The target was a putative nickel-responsive regulator from Archaea.

Target sequence: MGREMKFGVYIPKELAHELDECMKALGVTNKSKIIQEALRLFIAEHRWRVHGKALGAVIVLYNHDVPNVDESLTDIQHGFLDLILSSLHIHLSKNMCAQIIVVRGSTEQLKDLVGKLMELRGVELVRTVIIGLER

Starting minibinder sequence: EVTFERDGNDFTLTFSDPKQGEIFLKITIEKLAEVVGTQNTEAVDNFFEQMGELAIAMAENDDDDDEIEIEIV

Predicted structure:
């Protein structure tokens, strides 16, 4: 049984500005409900009910200007070579890049990869498109 | 305005216009979700090659790219 949680969050200035603009455009003011909705989306995307093998993609949006971020991304992926089939690198702007990493293998290894990417300094967003392969 | 390079299973797209890069990323993610649903890993690799060719074709017709509209909901 879960318990209710109250905690503070730090929101970087650039992200806070984007949130303000989005809220103004939508005409919404309840930040607590917005955060709850964002958490539900995060949970839905990362709570995989299928176990065993998976096929899919991990999308990483990151700041290229953060020191060593490219090397760190490569080093993390080298620990998962059996999981990773291919990748697409997209240079979005002077400081922003995306990688789309196609994966096939253990959902346990995939969760480990996703978690390491989320914790890496310079990574701003990790998205997943995952489907189970074992029925 | 766009370059596409392939090194084995590593593909790289570089857009000179960030707006085009963001639109292409959104399209790529949406279409990738459809391809992943087929459970065919070889189709995913072919998909990246096709997206590279599409990006180049779009850059060659840059004057008409205003016909590509993507609404964020």
């Amino acid at each position: 049984m879960g318990r209710e949680m109250k905690f503070g969050v730090y929101i970087p200035k650039e992200l806070a500005h984007e949130l303000d603009e989005c809220m103004k455009a939508l005409g919404v003011t309840n930040k607590s409900k917005i955060i709850q909705e964002a958490l539900r989306l995060f949970i839905a995307e990362h709570r995989w009910r299928v176990h065993g093998k998976a096929l899919g993609a991990v999308i990483v949006l990151y700041n290229h200007d953060v020191p060593n971020v490219d090397e760190s991304l490569t080093d993390i992926q080298h620990g998962f070579l059996d999981l990773i089939l291919s990748s697409l690198h997209i240079h979005l702007s002077k400081n922003m890049c995306a990688q789309i990493i196609v994966v096939r293998g253990s959902t346990e290894q995939l969760k480990d990869l996703v978690g390491k990417l989320m914790e890496l300094r310079g990574v701003e967003l990790v998205r997943t498109v995952i489907i189970g392969l074992e029925r | 305005e766009v370059t596409f390079e392939r090194d084995g299973n590593d593909f790289t797209l570089t857009f000179s216009d960030p707006k085009q890069g963001e639109i292409f990323l959104k399209i790529t993610i949406e279409k990738l979700a459809e391809v992943v649903g087929t459970q065919n890993t070889e189709a995913v690799d072919n998909f990246f090659e096709q997206m590279g060719e599409l990006a180049i074709a779009m850059a060659e017709n840059d004057d008409d790219d205003d016909e590509i509209e993507i609404e964020i909901v």

All structures and outcomes described here were computed, and none was measured in the laboratory.

The first mutant of the binder carried p.Phe48Tyr, in its second helix, where the phenylalanine lay against the target's Ser87, Leu88, Ile100 and Val102. The mutation was predicted to be severely damaging, and the starting sequence remained the working design. No reliable complex emerged, possibly because the added hydroxyl lacked room or a partner in this largely nonpolar patch.

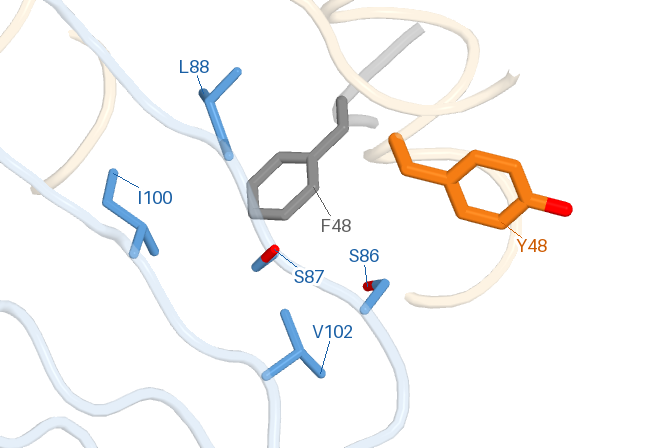
The binder's p.Phe48Tyr overlaid on the earlier pose near Ser86, Ser87, Leu88, Ile100 and Val102, with the old side chain gray, the new one orange and target residues blue. In every panel, a dashed line is a polar contact in that particular model; the text counts only contacts that most of the models share.

In the binder's first helix, p.Pro18Phe replaced a proline that touched Ser93 in a target loop. This mutant was less likely to bind, by the model, and was set aside. Its placement was uncertain; a bulky aromatic group may have suited the small, polar serine less well than proline's compact ring.

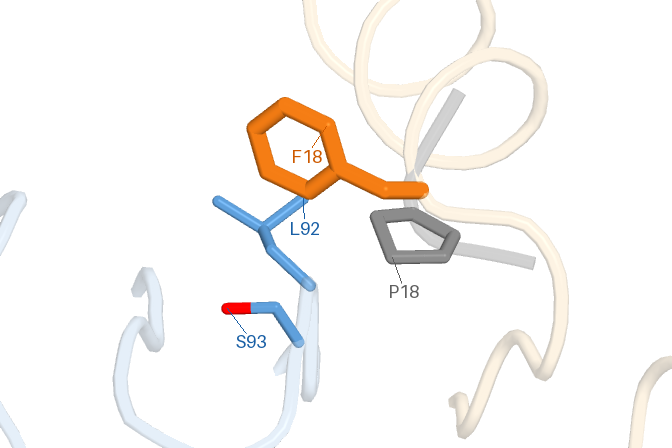
The binder's p.Pro18Phe near target Leu92 and Ser93.

With p.Thr14Gly + p.Leu25Val, two binder side chains shrank: Thr14, on the second strand, had rested on the target's His91, and Leu25, in the first helix, on its Leu92 and Ala98. A much weaker binder was expected, and the pair was dropped. No dependable pose was found. Glycine can loosen a strand and valine has less reach than leucine, but their effects could not be separated.

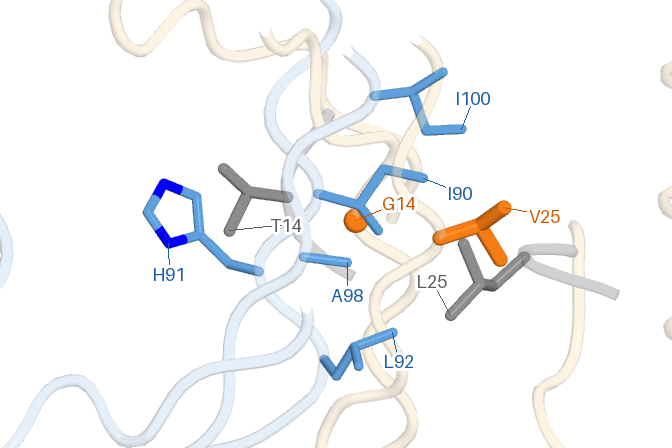
The binder's p.Thr14Gly + p.Leu25Val overlaid on the earlier pose near target Ile90, His91, Leu92, Ala98 and Ile100.

The mutation p.Leu25Ile changed the shape, but not the size, of the side chain facing the target's Leu92 and Ala98. It was predicted to be strongly deleterious and was not kept. The model could not settle on a complex. Hydrophobicity alone was evidently insufficient, perhaps because isoleucine branches nearer the backbone and fits a helix differently.

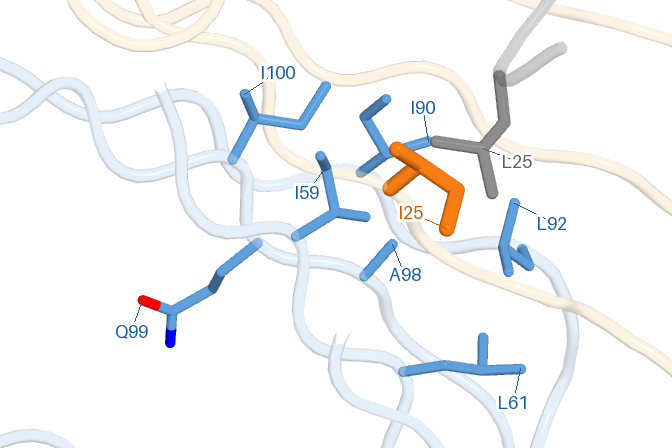
The binder's p.Leu25Ile overlaid on the earlier pose near target Ile59, Leu61, Ile90, Leu92, Ala98 and Ile100.

Two binder loops were altered in p.Asn9Val + p.Gln39Val. Asn9 had hydrogen-bonded to the backbone of target Leu85, touched Ser86 and paired backbones with Ser87, while Gln39 lay against target Leu133. By the model, the mutant was far less likely to bind, so both amides stayed. It had no trustworthy pose. Valine's side chain cannot form hydrogen bonds, which may have mattered at position 9, although either mutation could have been responsible.

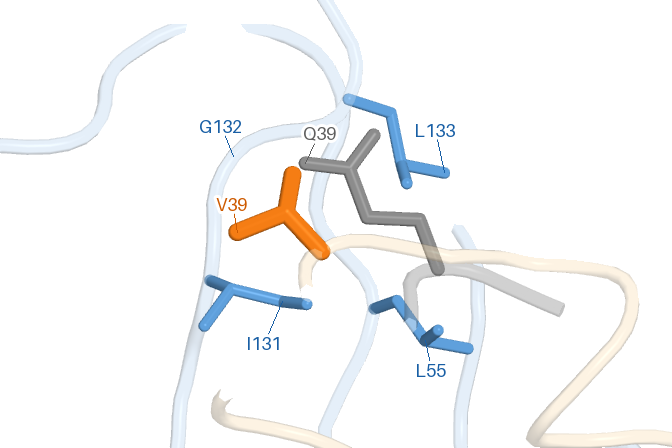
The p.Gln39Val site of the binder near target Leu55, Ile131, Gly132 and Leu133.

The mutation p.Val36Leu lengthened a residue of the first helix that contacted the target's Leu55, Gly56, Val129 and Ile131. It was predicted to be highly beneficial, and this mutant became the working design. Leucine kept Leu55, Gly56 and Val129 but left Ile131. Elsewhere, binder Gln39 gained a hydrogen bond to the backbone of target Gly132, and binder Thr41 lost touch with target Leu85. Leucine's longer reach and greater helix preference plausibly seated the helix better on this nonpolar surface.

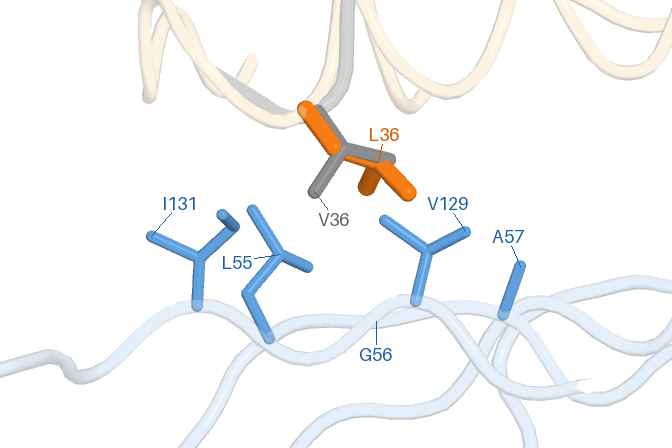
The binder's p.Val36Leu near target Leu55, Gly56, Ala57, Val129 and Ile131.

About one turn earlier in that helix, p.Ala33Pro replaced an alanine that touched the target's Val129. The expected result was a far weaker binder, and the working design was unchanged. No credible complex was obtained. Proline lacks the backbone NH used in helical hydrogen bonding, and in this sequence the resulting distortion may not have been accommodated.

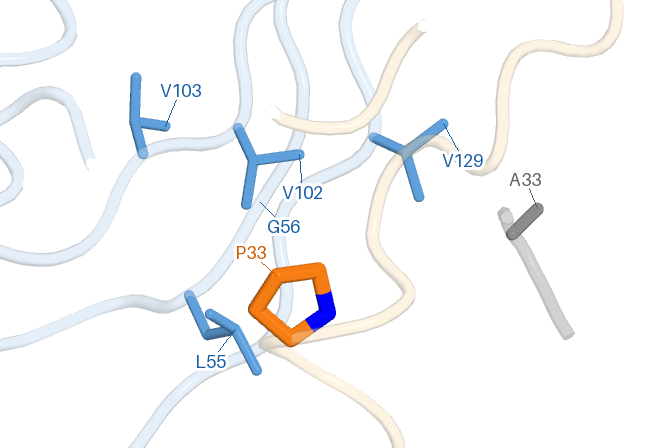
The binder's p.Ala33Pro overlaid on the earlier pose near target Leu55, Gly56, Val102 and Val129.

The mutation p.Thr14Ile exchanged the threonine beside the target's His91 for a larger residue, likewise branched at the beta carbon. The model judged this mutant much less likely to bind, and it was discarded. It could not be positioned with confidence. Since isoleucine suits strands well, the added bulk or missing hydroxyl seemed a likelier cause than backbone preference.

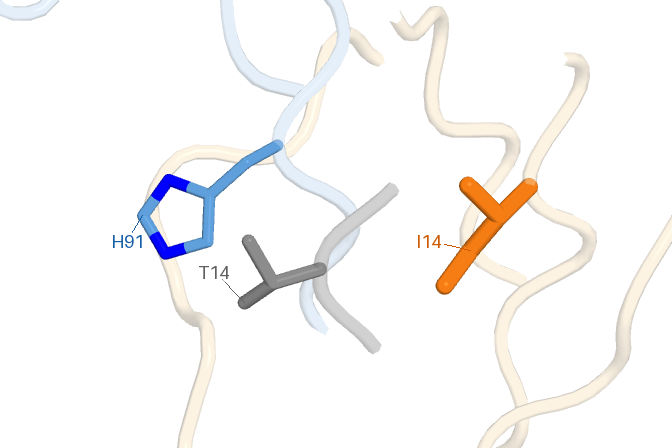
The binder's p.Thr14Ile overlaid on the earlier pose beside target His91.

Next came p.Leu13Ile + p.Gly21Ala. Binder Leu13 had lain against target Leu88 and paired its backbone with His89 and His91, while Gly21, in the first helix, only grazed target Leu92. Together the mutations were predicted to be advantageous, and both joined the working design. Ile13 retained Leu88 and His89 but lost the bond to His91, and Ala21 now rested on Leu92. Contact with target Ile90 passed from binder Phe15 to Phe24. Isoleucine favors strands, and alanine steadies helices while adding a methyl group, so either could have helped.

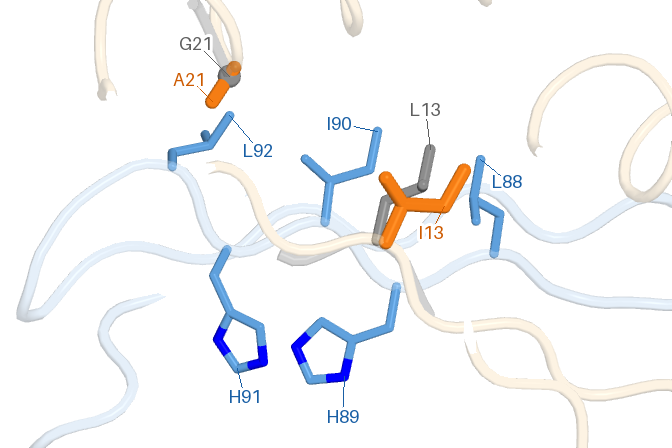
The binder's p.Leu13Ile + p.Gly21Ala near target Leu88, His89, Ile90, His91 and Leu92.

On this background p.Ala33Pro was tried again, with the alanine now only brushing the target's Val129. This time the mutant was expected to be a stronger binder, and it became the working design. Pro33 sat against Val129; binder Phe15 regained target Ile90 and paired backbones with His91, and Pro18 met target Ser93. Binder Leu25 gave up target Ile90 and Ile100, and Leu32 gave up Val102. The helix may have shifted in a way that the mutations at 13 and 21 now permitted. Whatever the mechanism, proline's effect depended on the surrounding sequence.

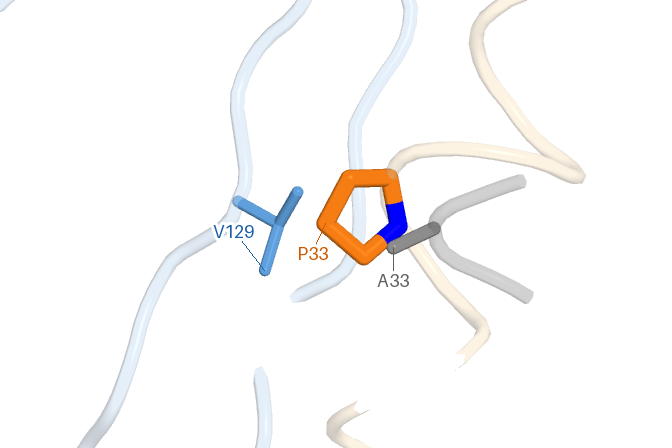
The binder's p.Ala33Pro beside target Val129.

The mutation p.Thr14Ile was also revisited, with the threonine still leaning on the target's His91. It was again predicted to be very damaging and was rejected. Once more the complex was poorly defined, suggesting that a small, polar neighbor suited this histidine in both backgrounds.

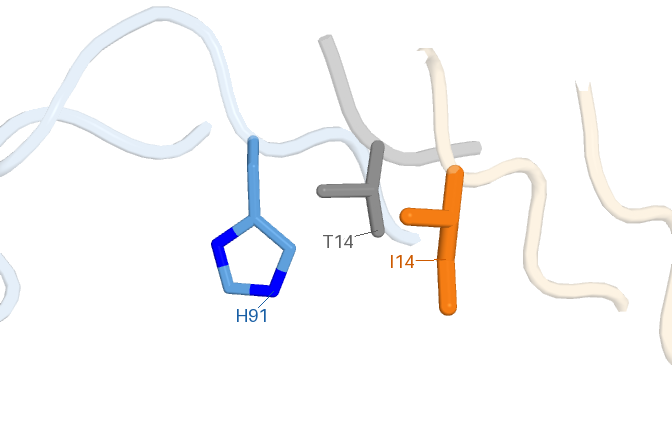
The binder's p.Thr14Ile beside target His91.

On the same binder strand, p.Phe11Tyr added a hydroxyl to a residue that touched target Leu88 and paired backbones with Ser87 and His89. This mutant was far less likely to bind, by the model, and was not adopted. Tyr11 preserved all these contacts, though binder Asp45 lost its hydrogen bond to target Ser86. A polar group may have been awkward here, but the contacts did not explain so large an effect.

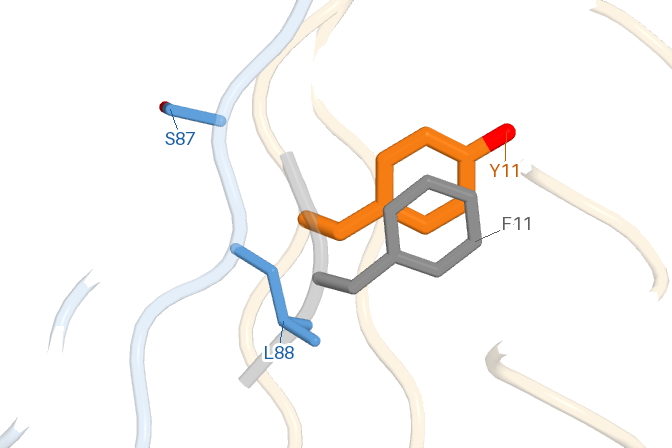
The binder's p.Phe11Tyr near target Ser87 and Leu88.

In the first helix, p.Lys19Arg replaced a lysine with no persistent contact to the target. The exchange was predicted to be neutral, and lysine was retained. Arginine made no lasting contact either, and it preserved the positive charge, which probably explained the lack of effect.

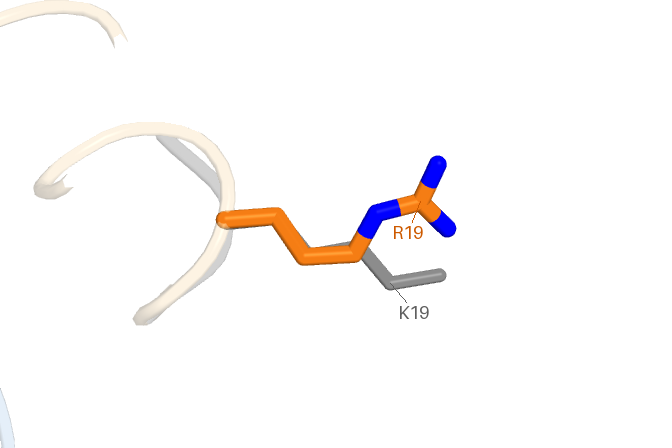
The binder's p.Lys19Arg, with no target residue close enough to be drawn.

The mutation p.Asp45Asn removed the charge from a residue of the second helix that hydrogen-bonded to the target's Ser86. It was predicted to be tolerated but offered no clear gain, so aspartate stayed. Asn45 kept the bond, while binder Gln39 lost its bond to target Gly132. The serine apparently accepted a neutral partner as readily as a charged one.

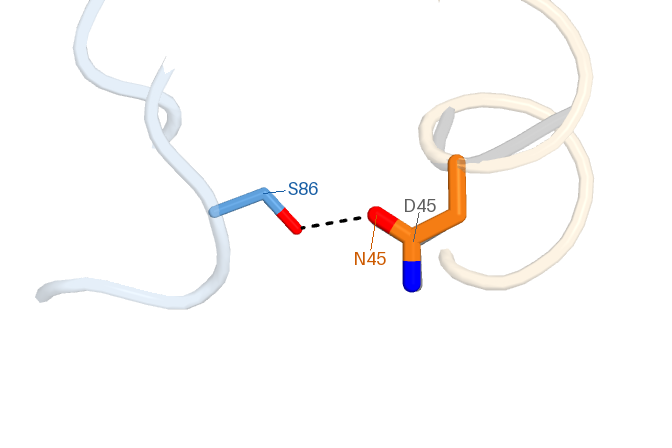
The binder's p.Asp45Asn beside target Ser86.

Both helices were changed in p.Leu25Trp + p.Phe48Tyr. Binder Leu25 had contacted target Leu92 and Ala98, and Phe48 had covered Ser86, Ser87, Leu88, Ile100 and Val102. A far weaker binder was expected, and neither mutation was kept. No convincing pose was found. Tryptophan may have crowded the site, but tyrosine alone had been strongly deleterious in the earlier prediction and could have accounted for the result.

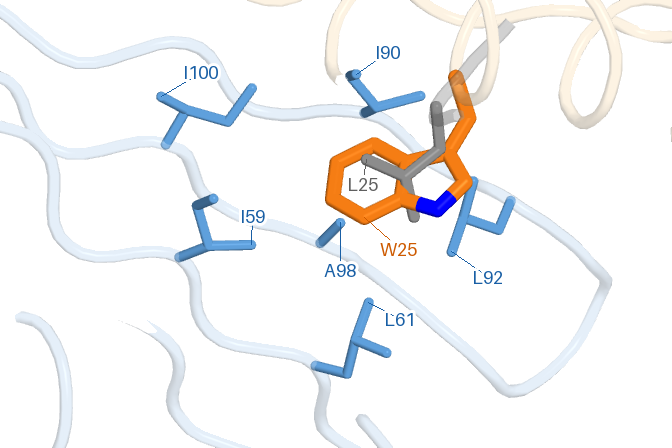
The p.Leu25Trp site of the binder near target Ile59, Leu61, Ile90, Leu92, Ala98 and Ile100.

With p.Phe11Ile, an aliphatic side chain replaced the ring beside target Leu88, at the position whose backbone paired with Ser87 and His89. The mutation was predicted to be highly deleterious, and phenylalanine remained. Ile11 held the local contacts, but binder Phe15 lost its backbone bond to target His91, Pro18 left Ser93, and Leu32 left Ile100. Together with the tyrosine result, this suggested that phenylalanine's particular shape and nonpolar character helped hold the wider interface in place.

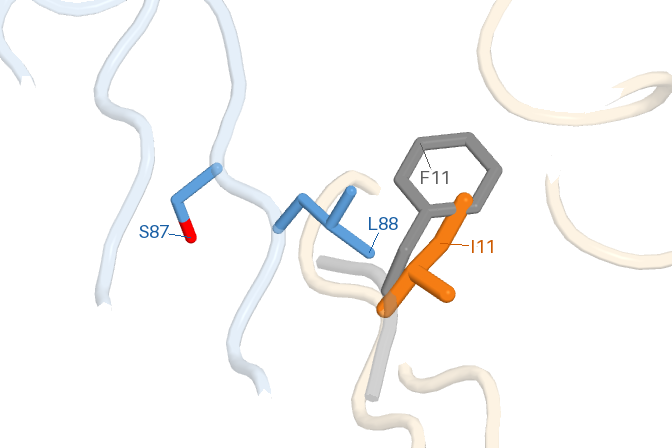
The binder's p.Phe11Ile near target Ser87 and Leu88.

The best design overall carried p.Leu13Ile + p.Gly21Ala + p.Pro33's parent mutation p.Ala33Pro + p.Val36Leu. It had a confidently modelled interface and was expected to be a much stronger binder than the starting sequence.

Final sequence: EVTFERDGNDFTITFSDPKQAEIFLKITIEKLPEVLGTQNTEAVDNFFEQMGELAIAMAENDDDDDEIEIEIV

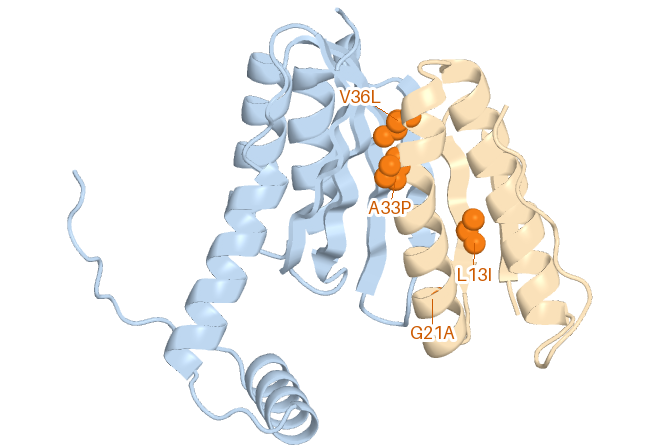
The final complex, with the target pale blue, the binder pale orange and side chains that differ from the start as orange spheres.

The predictions favored a binder that paired its backbone with the target strand at Ser87, His89 and His91, using positions 9, 11, 13 and 15. Along this strand they favored phenylalanine at 11 against target Leu88 and threonine at 14 beside His91. Polar side chains at binder positions 9, 10 and 45 supplied hydrogen bonds to target residues 85 to 87, with aspartate or asparagine serving at 45.

Over the adjoining nonpolar surface, the model preferred closely fitted helical side chains: Leu25 on target Leu92 and Ala98, Leu36 on Leu55, Gly56 and Val129, and Phe48 on Leu88, Ile100 and Val102. Compact Pro18 suited target Ser93. Ile13 and Ala21 were favored as a pair, and Pro33, on target Val129, only once that pair was present. The predictions argued against tyrosine at 11 or 48, isoleucine at 11, 14 or 25, and phenylalanine at 18, so even a conservative exchange could be costly where shape or polarity no longer matched the target.